The starting design is a nanobody modelled against a pyridoxamine 5'-phosphate oxidase family protein from an Oscillospiraceae bacterium. It lays acidic loops against the target's lysines and arginines and wraps around a pair of aromatic side chains. Every structure and binding effect described here comes from computation, not experiment.

Target sequence: MVKNFEREIEKLIRRSKVCVLGSVDVNGYPNSKALFRPRKILGVKTFYLPTSIKSEHVSQVASNPRTSLYFFKRWFGFKGVLLVGNAEIITDTDVKEMLWEKKDLKIFAGGVTDPDYCVLKFTCINGRIFSKRDSQNFVVEGDKALSSDF

Starting nanobody: QVQLVETGGGLVQAGGSLRLSCVASGGVSSIINVGWFRQAPGKERDFVAGIDLEDGKLYYQDSVKGRFTISRDNAKNTVYLQMNSLKPEDTAVYYCKAEDFDDDDDDMNNDVWGRGTLVTVSS

A model of the two together, with the target as the first chain:
């Protein structure tokens, strides 16, 4: 069901402290990096992650916006979700202030205006949820996930 | 800082019943899942039953479904495992496990285990 389905995706994402970002390098190969969970999430559509302008995944996103986010947990058996979409790098002061937390001083000593601090905004187009041996594709329409056979 | 203490284990005849208790203390408001796991001699620790404290959904391993019941008492910060129709194969050390989730904590693994309580089912 669409409502239970979306709720399970959102619960999985909220309860994961780490996600895996997929990005495309200059040679067209997939790269993967573990990131802390997104700090702001709008439905299943939009995800905001603080990151460093100096990191390799930021340069990759700047050259090729095609990305993925992957979340999983194994508490009551395996559950995972692949989100597929595009990312962009945002350095707008308003967005940086929106996401800033005091603990970020450990990474960005210059504070919210640290030139190394930037924001990765991921916009989801579609994805796939996995539960044990089952899986289900979905597309994103508005802020909601709708099951799909794609 | 969450701590879990299991009680209620012991020796019981096949066909009998036991009720295990898992009492949580410390920062209990951040606990989102509680489960029971068991480890028989020479085997890996296996999932038995669990409860998602956010929506109350219950989970059971197939071999215990219909015989075991997981429940909770929020006033006592306690999760129970009622074990009926016990079999010698249920002999194991039973562990309570909690997932303690805090958005501000950078630690990737916040699982907390109790010390375990021994259940022996004689034939």
């Amino acid at each position: 069901m669409v409502k239970n389905f979306e709720r399970e995706i959102e619960k999985l994402i909220r309860r994961s402290k780490v996600c895996v970002l997929g990005s495309v390098d200059v040679n067209g190969y997939p790269n993967s990096k573990a990131l802390f969970r997104p700090r702001k999430i709008l439905g299943v559509k939009t995800f905001y992650l603080p990151t460093s302008i100096k990191s390799e995944h930021v340069s990759q996103v700047a050259s090729n916006p095609r990305t993925s986010l992957y979340f999983f947990k194994r508490w009551f058996g395996f559950k995972g979700v692949l989100l597929v979409g595009n990312a962009e790098i945002i350095t707008d002061t308003d967005v940086k202030e929106m996401l800033w937390e005091k603990k970020d001083l450990k990474i960005f000593a210059g504070g919210v205006t640290d030139p190394d601090y930037c924001v990765l905004k991921f916009t989801c187009i579609n994805g796939r949820i996995f539960s044990k041996r089952d899986s289900q594709n979905f597309v994103v329409e508005g802020d909601k996930a709708l099951s799909s056979d794609f | 800082q969450v701590q879990l203490v299991e009680t209620g284990g012991g020796l019981v005849q096949a066909g009998g019943s036991l009720r295990l208790s898992c009492v949580a203390s410390g920062g209990v408001s951040s606990i989102i899942n509680v489960g029971w796991f068991r480890q028989a001699p020479g085997k890996e620790r296996d999932f038995v039953a669990g409860i998602d404290l956010e929506d109350g959904k219950l989970y059971y391993q197939d071999s215990v479904k219909g015989r075991f019941t997981i429940s909770r008492d929020n006033a006592k910060n306690t999760v129970y495992l009622q074990m009926n129709s016990l079999k010698p194969e249920d002999t194991a050390v039973y562990y309570c496990k909690a997932e303690d989730f805090d958005d501000d904590d950078d630690d990737m693994n916040n699982d907390v285990w109790g010390r375990g309580t021994l259940v022996t089912v004689s034939s």

Numbering runs sequentially along each chain, without an antibody scheme. In CDR2, the binder's Asp52, Glu54 and Asp55 form salt bridges with a target helix bearing Lys11, Arg14 and Arg15. Binder Asn33, Phe37, Phe47, Tyr59, Lys97 and Glu99 surround the target's Trp75 and Phe76, while CDR3 runs past target Lys17 and Val18. Each variant modifies the baseline, the best design so far.

The first variant combines p.Asn33Ile and p.Asp52Asn. In the baseline, Asn33 rests against target Trp75 and Phe76, and Asp52 pairs with target Lys11 and Arg15. The prediction is much weaker binding. No reliable pose emerges. Losing the charge or crowding the aromatic pair could be responsible.

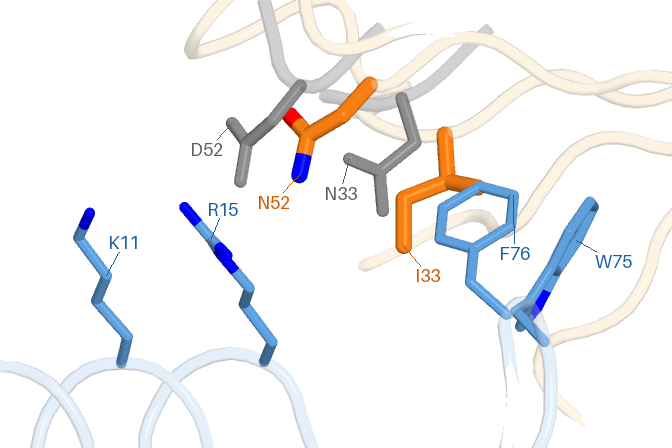
Substitutions p.Asn33Ile and p.Asp52Asn, with old side chains gray, new ones orange, and target Lys11, Arg15, Trp75 and Phe76 blue. Here and below, any dashes link polar atoms that lie close in one sampled model; a bond that most other predictions lack is treated as absent in the text.

Next come p.Gly50Asp and p.Asp102Arg. Gly50 grazes target Phe76, and Asp102 makes a backbone hydrogen bond to target Lys17. This variant is expected to fall short of the baseline. Arg102 keeps that bond and Asp50 meets Phe76, but binder Asn33, Lys97 and Glu99 lose packing on the aromatic pair. A carboxylate wedged beside the rings may unsettle them, though the added positive charge could also hurt.

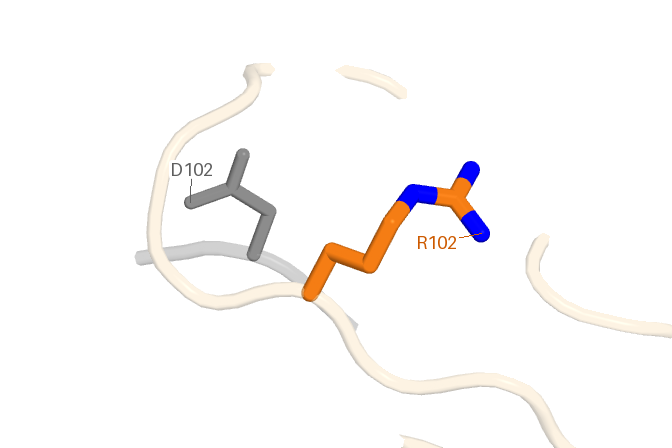
Substitution p.Asp102Arg, with no target residue near enough to draw.

The pair p.Asp52Glu and p.Ala98Gly alters the aspartate bridging target Lys11 and Arg15 and an alanine brushing target Trp75. The computed effect on binding is negative. Glu52 keeps both bridges and also reaches target Lys79 and Phe76, while binder Met108 leaves target Val18. The contacts offer no clear explanation, although glycine might loosen the base of CDR3.

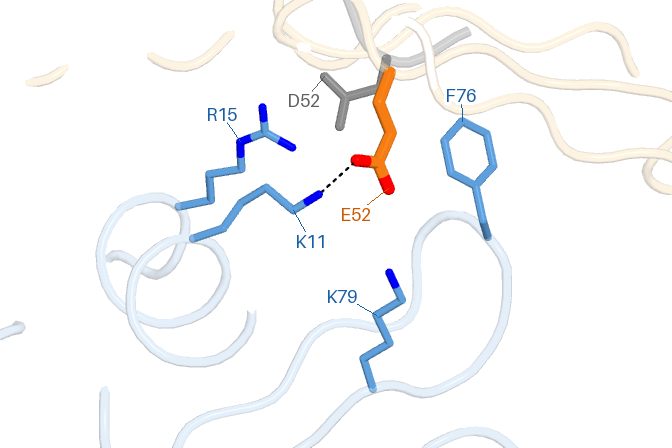
Substitution p.Asp52Glu with target Lys11, Arg15, Phe76 and Lys79.

With p.Tyr59Val and p.Lys97Tyr, the residues replaced lie against target Phe76 and Trp75, respectively. The model's verdict is an impaired binder. Val59 still touches Phe76 and Tyr97 touches both rings, but binder Glu99 loses its salt bridge to target Lys73 and its hydrogen bond to Trp75. The new packing elsewhere apparently fails to compensate.

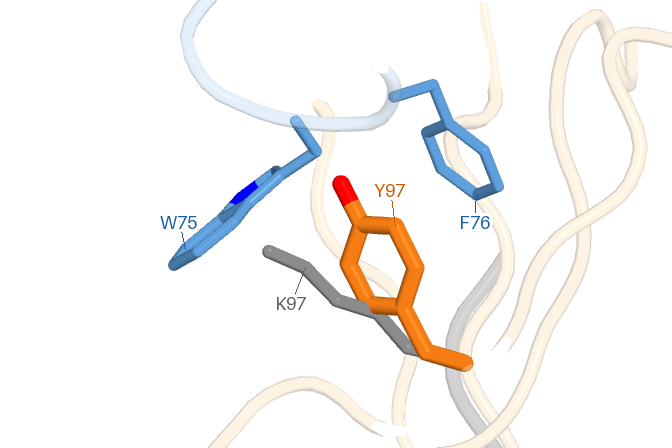
Substitution p.Lys97Tyr with target Trp75 and Phe76, the old binder overlaid on the new pose.

On its own, p.Asn33Asp puts a charge on the residue nestled against target Trp75 and Phe76. Following this substitution, the nanobody is predicted to bind more weakly. Its placement becomes uncertain. Since the two side chains are nearly the same size, this spot probably prefers a neutral amide, despite the basic surroundings.

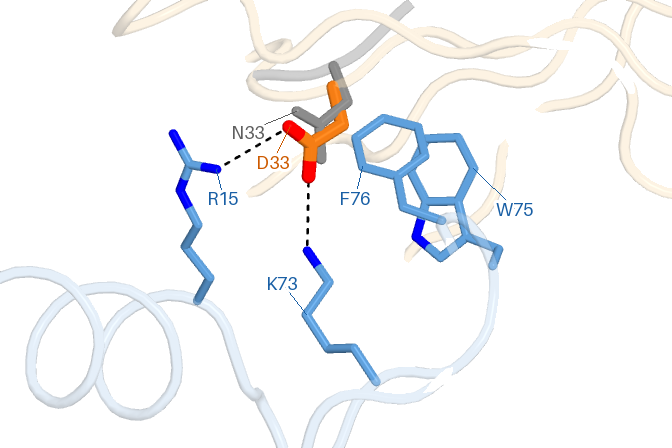
Substitution p.Asn33Asp with target Arg15, Lys73, Trp75 and Phe76.

In CDR1, p.Ser30Thr adds a methyl group to a residue with no lasting target contact. Predicted affinity is about the same. Thr30 also stays clear of the target, which likely explains the indifference, and the baseline keeps serine.

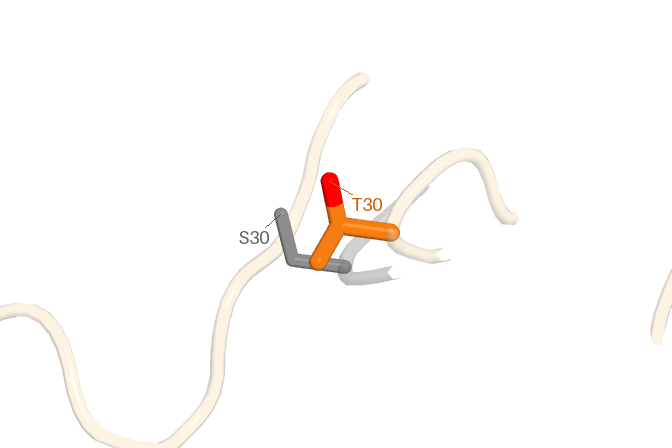
Substitution p.Ser30Thr, with no target residue within drawing range.

Another variant joins p.Ile32Thr and p.Gly50Arg. Ile32 leans on target Arg15, and Gly50 skims target Phe76. The prediction is a sharp drop in binding. The model finds no convincing arrangement. Threonine offers less hydrophobic surface, and arginine brings bulk and positive charge toward a basic target, so either could be the cause.

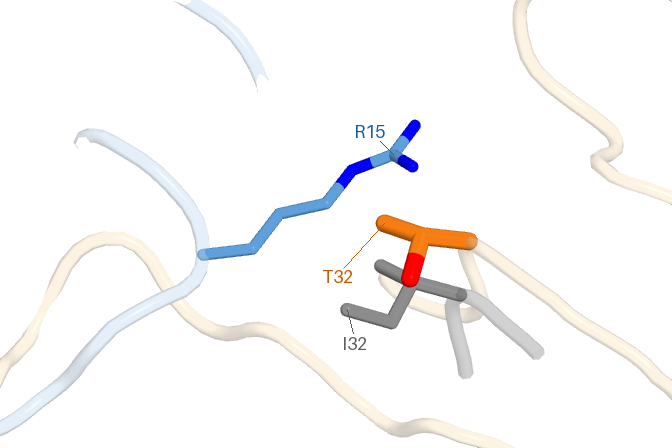
Substitution p.Ile32Thr with target Arg15.

The substitutions p.Gly50Tyr and p.Met108Leu replace the same glycine beside target Phe76 and a methionine touching target Val18. The variant is expected to fall far below the baseline. It has no dependable pose. Three different side chains at position 50 have now accompanied losses, suggesting limited room, although none comes alone.

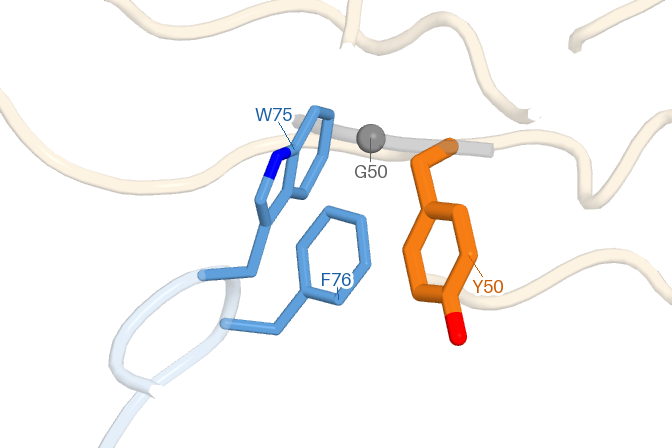
Substitution p.Gly50Tyr with target Trp75 and Phe76.

Now p.Ser30Thr returns alongside p.Phe101Leu. Ser30 has no regular partner, while Phe101 lies against target Arg15 and Lys17. The computed effect is positive, and both substitutions enter the baseline. Leu101 keeps those contacts, and binder Asn33 gains a hydrogen bond to Arg15. Binder Asp103 trades target Arg37 for Phe36 and Lys103, while binder Glu99 and Asp105 each lose a hydrogen bond. Because Thr30 alone changes little, leucine is the likely contributor, perhaps fitting the hydrocarbon stems of Arg15 and Lys17 better than a rigid ring.

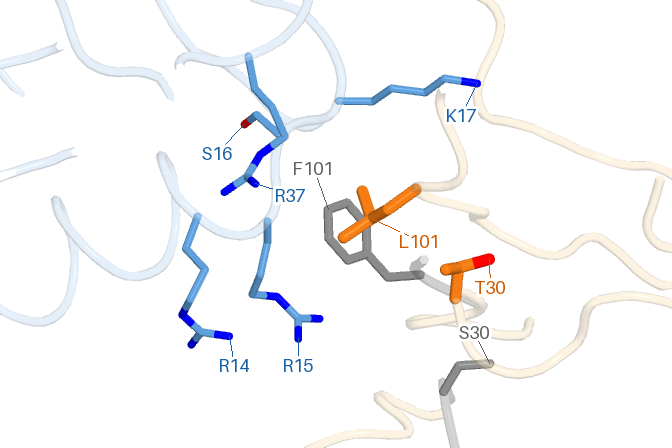
Substitutions p.Phe101Leu and p.Ser30Thr with target Arg14, Arg15, Ser16, Lys17 and Arg37.

Next are p.Asn33Thr and p.Asp102Phe. Asn33 now bonds to target Arg15 besides touching the aromatic pair, and Asp102 holds target Lys17 through a backbone hydrogen bond. The modelled verdict is a severely impaired binder. Thr33 keeps the aromatic packing but lacks the Arg15 bond, and Phe102 finds no stable partner. Binder Leu101 and Asp103 also lose contacts, suggesting that this stretch of CDR3 shifts.

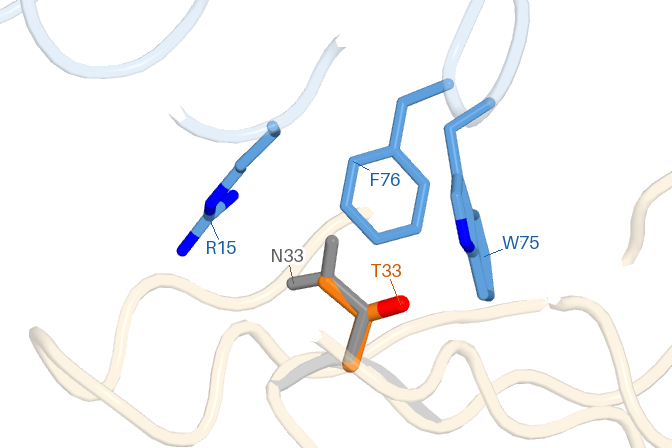
Substitution p.Asn33Thr with target Arg15, Trp75 and Phe76, the old binder overlaid on the new pose.

Within CDR3, p.Leu101Val and p.Asn110Pro change two residues that touch target Lys17, with Leu101 also reaching target Arg15. The nanobody is predicted to bind more strongly, and both are carried forward. Val101 gives up Arg15, keeps Lys17, and adds packing on target Ser16 and a backbone hydrogen bond to target Arg37. Pro110 stays against Lys17 and may stiffen the loop in a useful shape, though this comparison cannot separate the two.

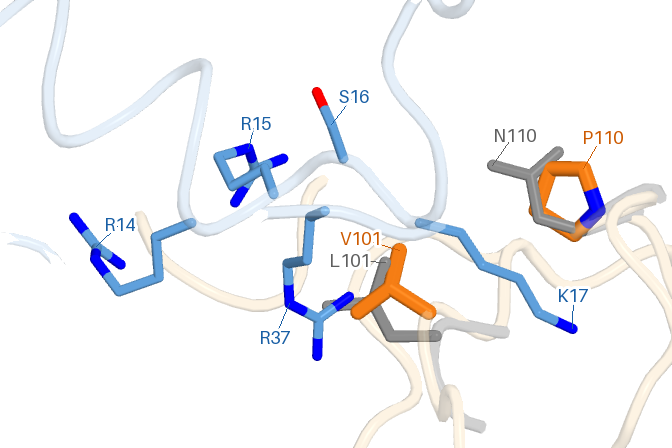
Substitutions p.Leu101Val and p.Asn110Pro with target Arg14, Arg15, Ser16, Lys17 and Arg37.

The pair p.Ile32Trp and p.Asp52Tyr changes two partners of target Arg15, one packing against it and one forming a salt bridge. Predicted affinity is greatly worsened. No trustworthy pose results, plausibly because two large rings crowd the site while a complementary charge disappears.

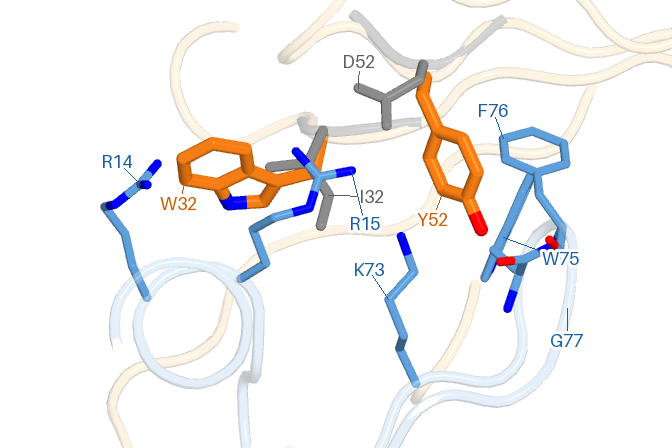
Substitutions p.Asp52Tyr and p.Ile32Trp overlaid on the earlier pose, with target Arg14, Arg15, Lys73, Trp75 and Phe76.

In p.Ile51Thr and p.Ala98Leu, the original residues only brush target Phe76 and Trp75, respectively. The prediction is much weaker binding. The complex cannot be placed with confidence. Such light contacts explain little, and these positions may instead support the nanobody's own loops.

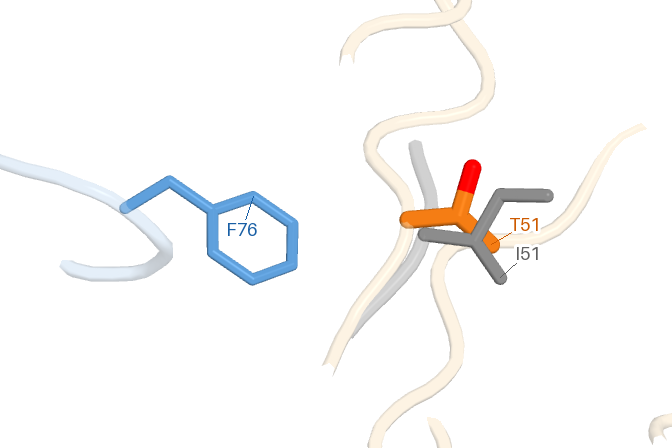
Substitution p.Ile51Thr overlaid on the earlier pose, with target Phe76.

The single substitution p.Val101Leu revisits the residue touching target Ser16, Lys17 and Arg37. This variant is expected to surpass the baseline and takes its place. Leu101 drops the Arg37 bond but spans Arg15, Ser16 and Lys17, probably thanks to its longer reach. Binder Asp52 and Glu99 regain salt bridges to target Lys11 and Lys73, and binder Asp104 gains a backbone hydrogen bond to target Lys106. With valine reversed, the earlier paired gain points to Pro110.

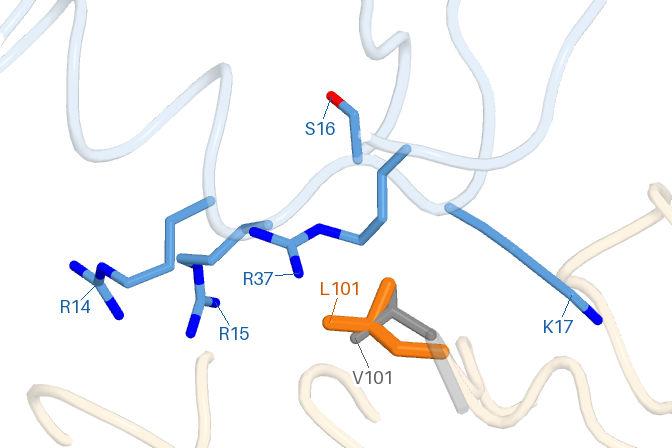
Substitution p.Val101Leu with target Arg14, Arg15, Ser16, Lys17 and Arg37.

Then p.Ile51Phe enlarges a residue in marginal contact with target Phe76. The computed effect is negative. Phe51 remains just as marginal, so the contacts do not account for the loss. Isoleucine may simply fit the nanobody's interior better.

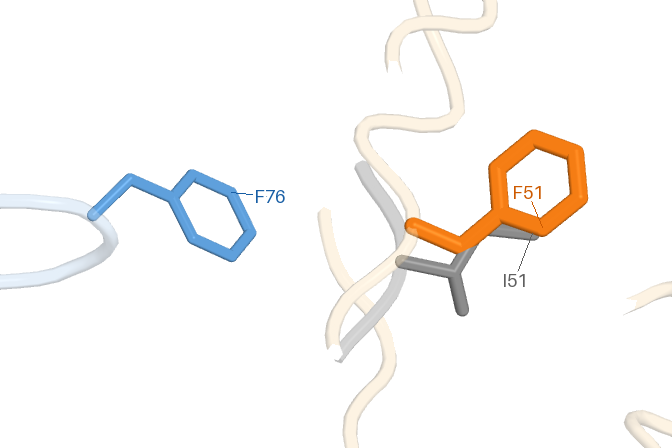
Substitution p.Ile51Phe with target Phe76.

Another variant pairs p.Asp105Asn with p.Met108Phe. Asp105 grazes target Lys17, while Met108 now covers target Val18, Ala34, Leu35 and Phe36. The modelled verdict is a roughly equivalent binder, and the baseline stands. Both replacements keep the same contacts, suggesting that this charge is dispensable and that the hydrophobic patch accepts either side chain.

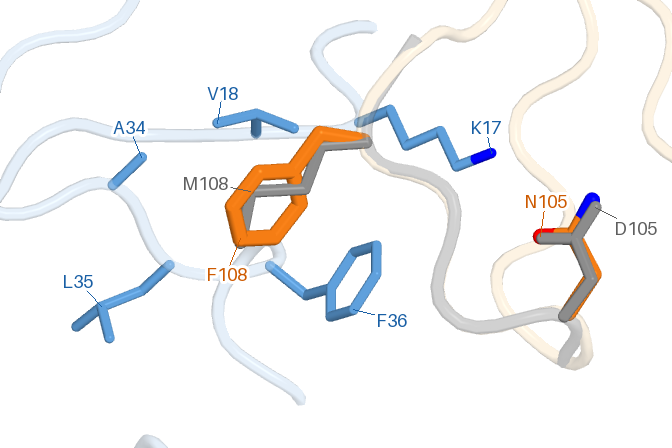
Substitutions p.Met108Phe and p.Asp105Asn with target Lys17, Val18, Ala34, Leu35 and Phe36.

The substitutions p.Asp52Tyr and p.Asp103Lys replace two acids. Asp52 bridges target Lys11 and Arg15, and Asp103 pairs with target Lys103 while touching target Phe36. The nanobody is predicted to bind far more weakly. Tyr52 lies against Arg15 and target Phe76, and the binder's new lysine only skims target Lys17. Both residues' salt bridges vanish, as does binder Asp55's bridge to Lys11, so poorer charge complementarity is the likely cause.

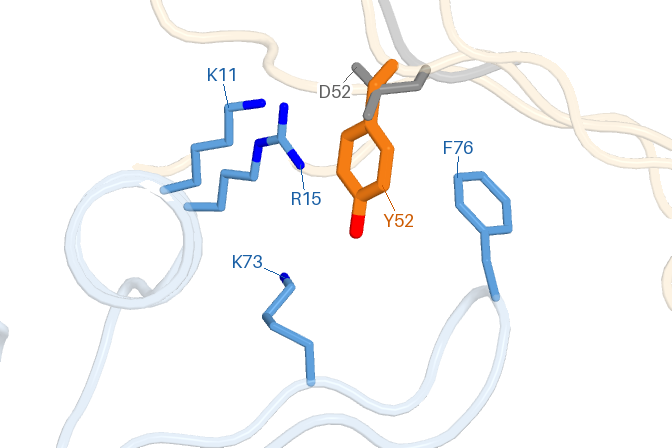
Substitution p.Asp52Tyr with target Lys11, Arg15, Lys73 and Phe76.

The best design overall carries p.Ser30Thr, p.Phe101Leu and p.Asn110Pro. It has a confidently modelled interface and is predicted to bind far better than the starting nanobody.

Best design: QVQLVETGGGLVQAGGSLRLSCVASGGVSTIINVGWFRQAPGKERDFVAGIDLEDGKLYYQDSVKGRFTISRDNAKNTVYLQMNSLKPEDTAVYYCKAEDLDDDDDDMNPDVWGRGTLVTVSS

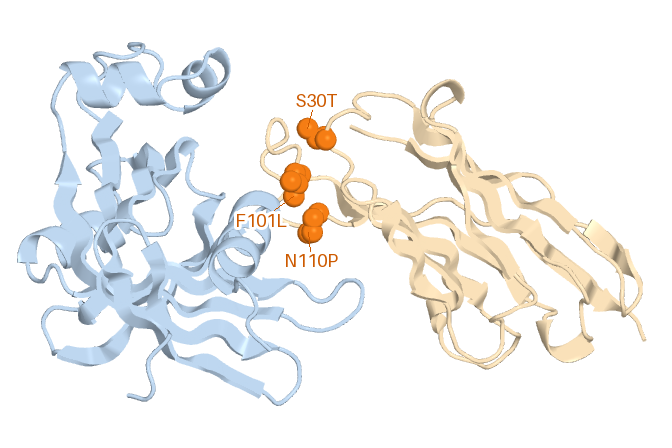
The whole complex, with the target pale blue, the binder pale orange, and side chains that differ from the start as orange spheres.

For this target, the predictions favor acids facing its basic residues. Binder Asp52, Glu54 and Asp55 serve the helix carrying Lys11, Arg14 and Arg15, binder Glu99 meets target Lys73, and binder Asp103 and Asp104 meet target Lys103. Around the target's Trp75 and Phe76, they favor keeping the binder's neutral Asn33, small Gly50 and Ala98, and the packing from Phe47, Tyr59 and Lys97, although much of this evidence comes from paired substitutions.

Along target Arg15 to Lys17, the preferred binder residues are Ile32, Leu101 and Pro110, with backbone hydrogen bonds from Asp102 and Asp107. Binder position 108 suits methionine or phenylalanine against the target's hydrophobic strands, while positions 30 and 105 appear to tolerate conservative changes. The predictions argue against a negative charge at binder position 33, added bulk at 50 or 51, and trading salt-bridging acids for aromatic or basic side chains.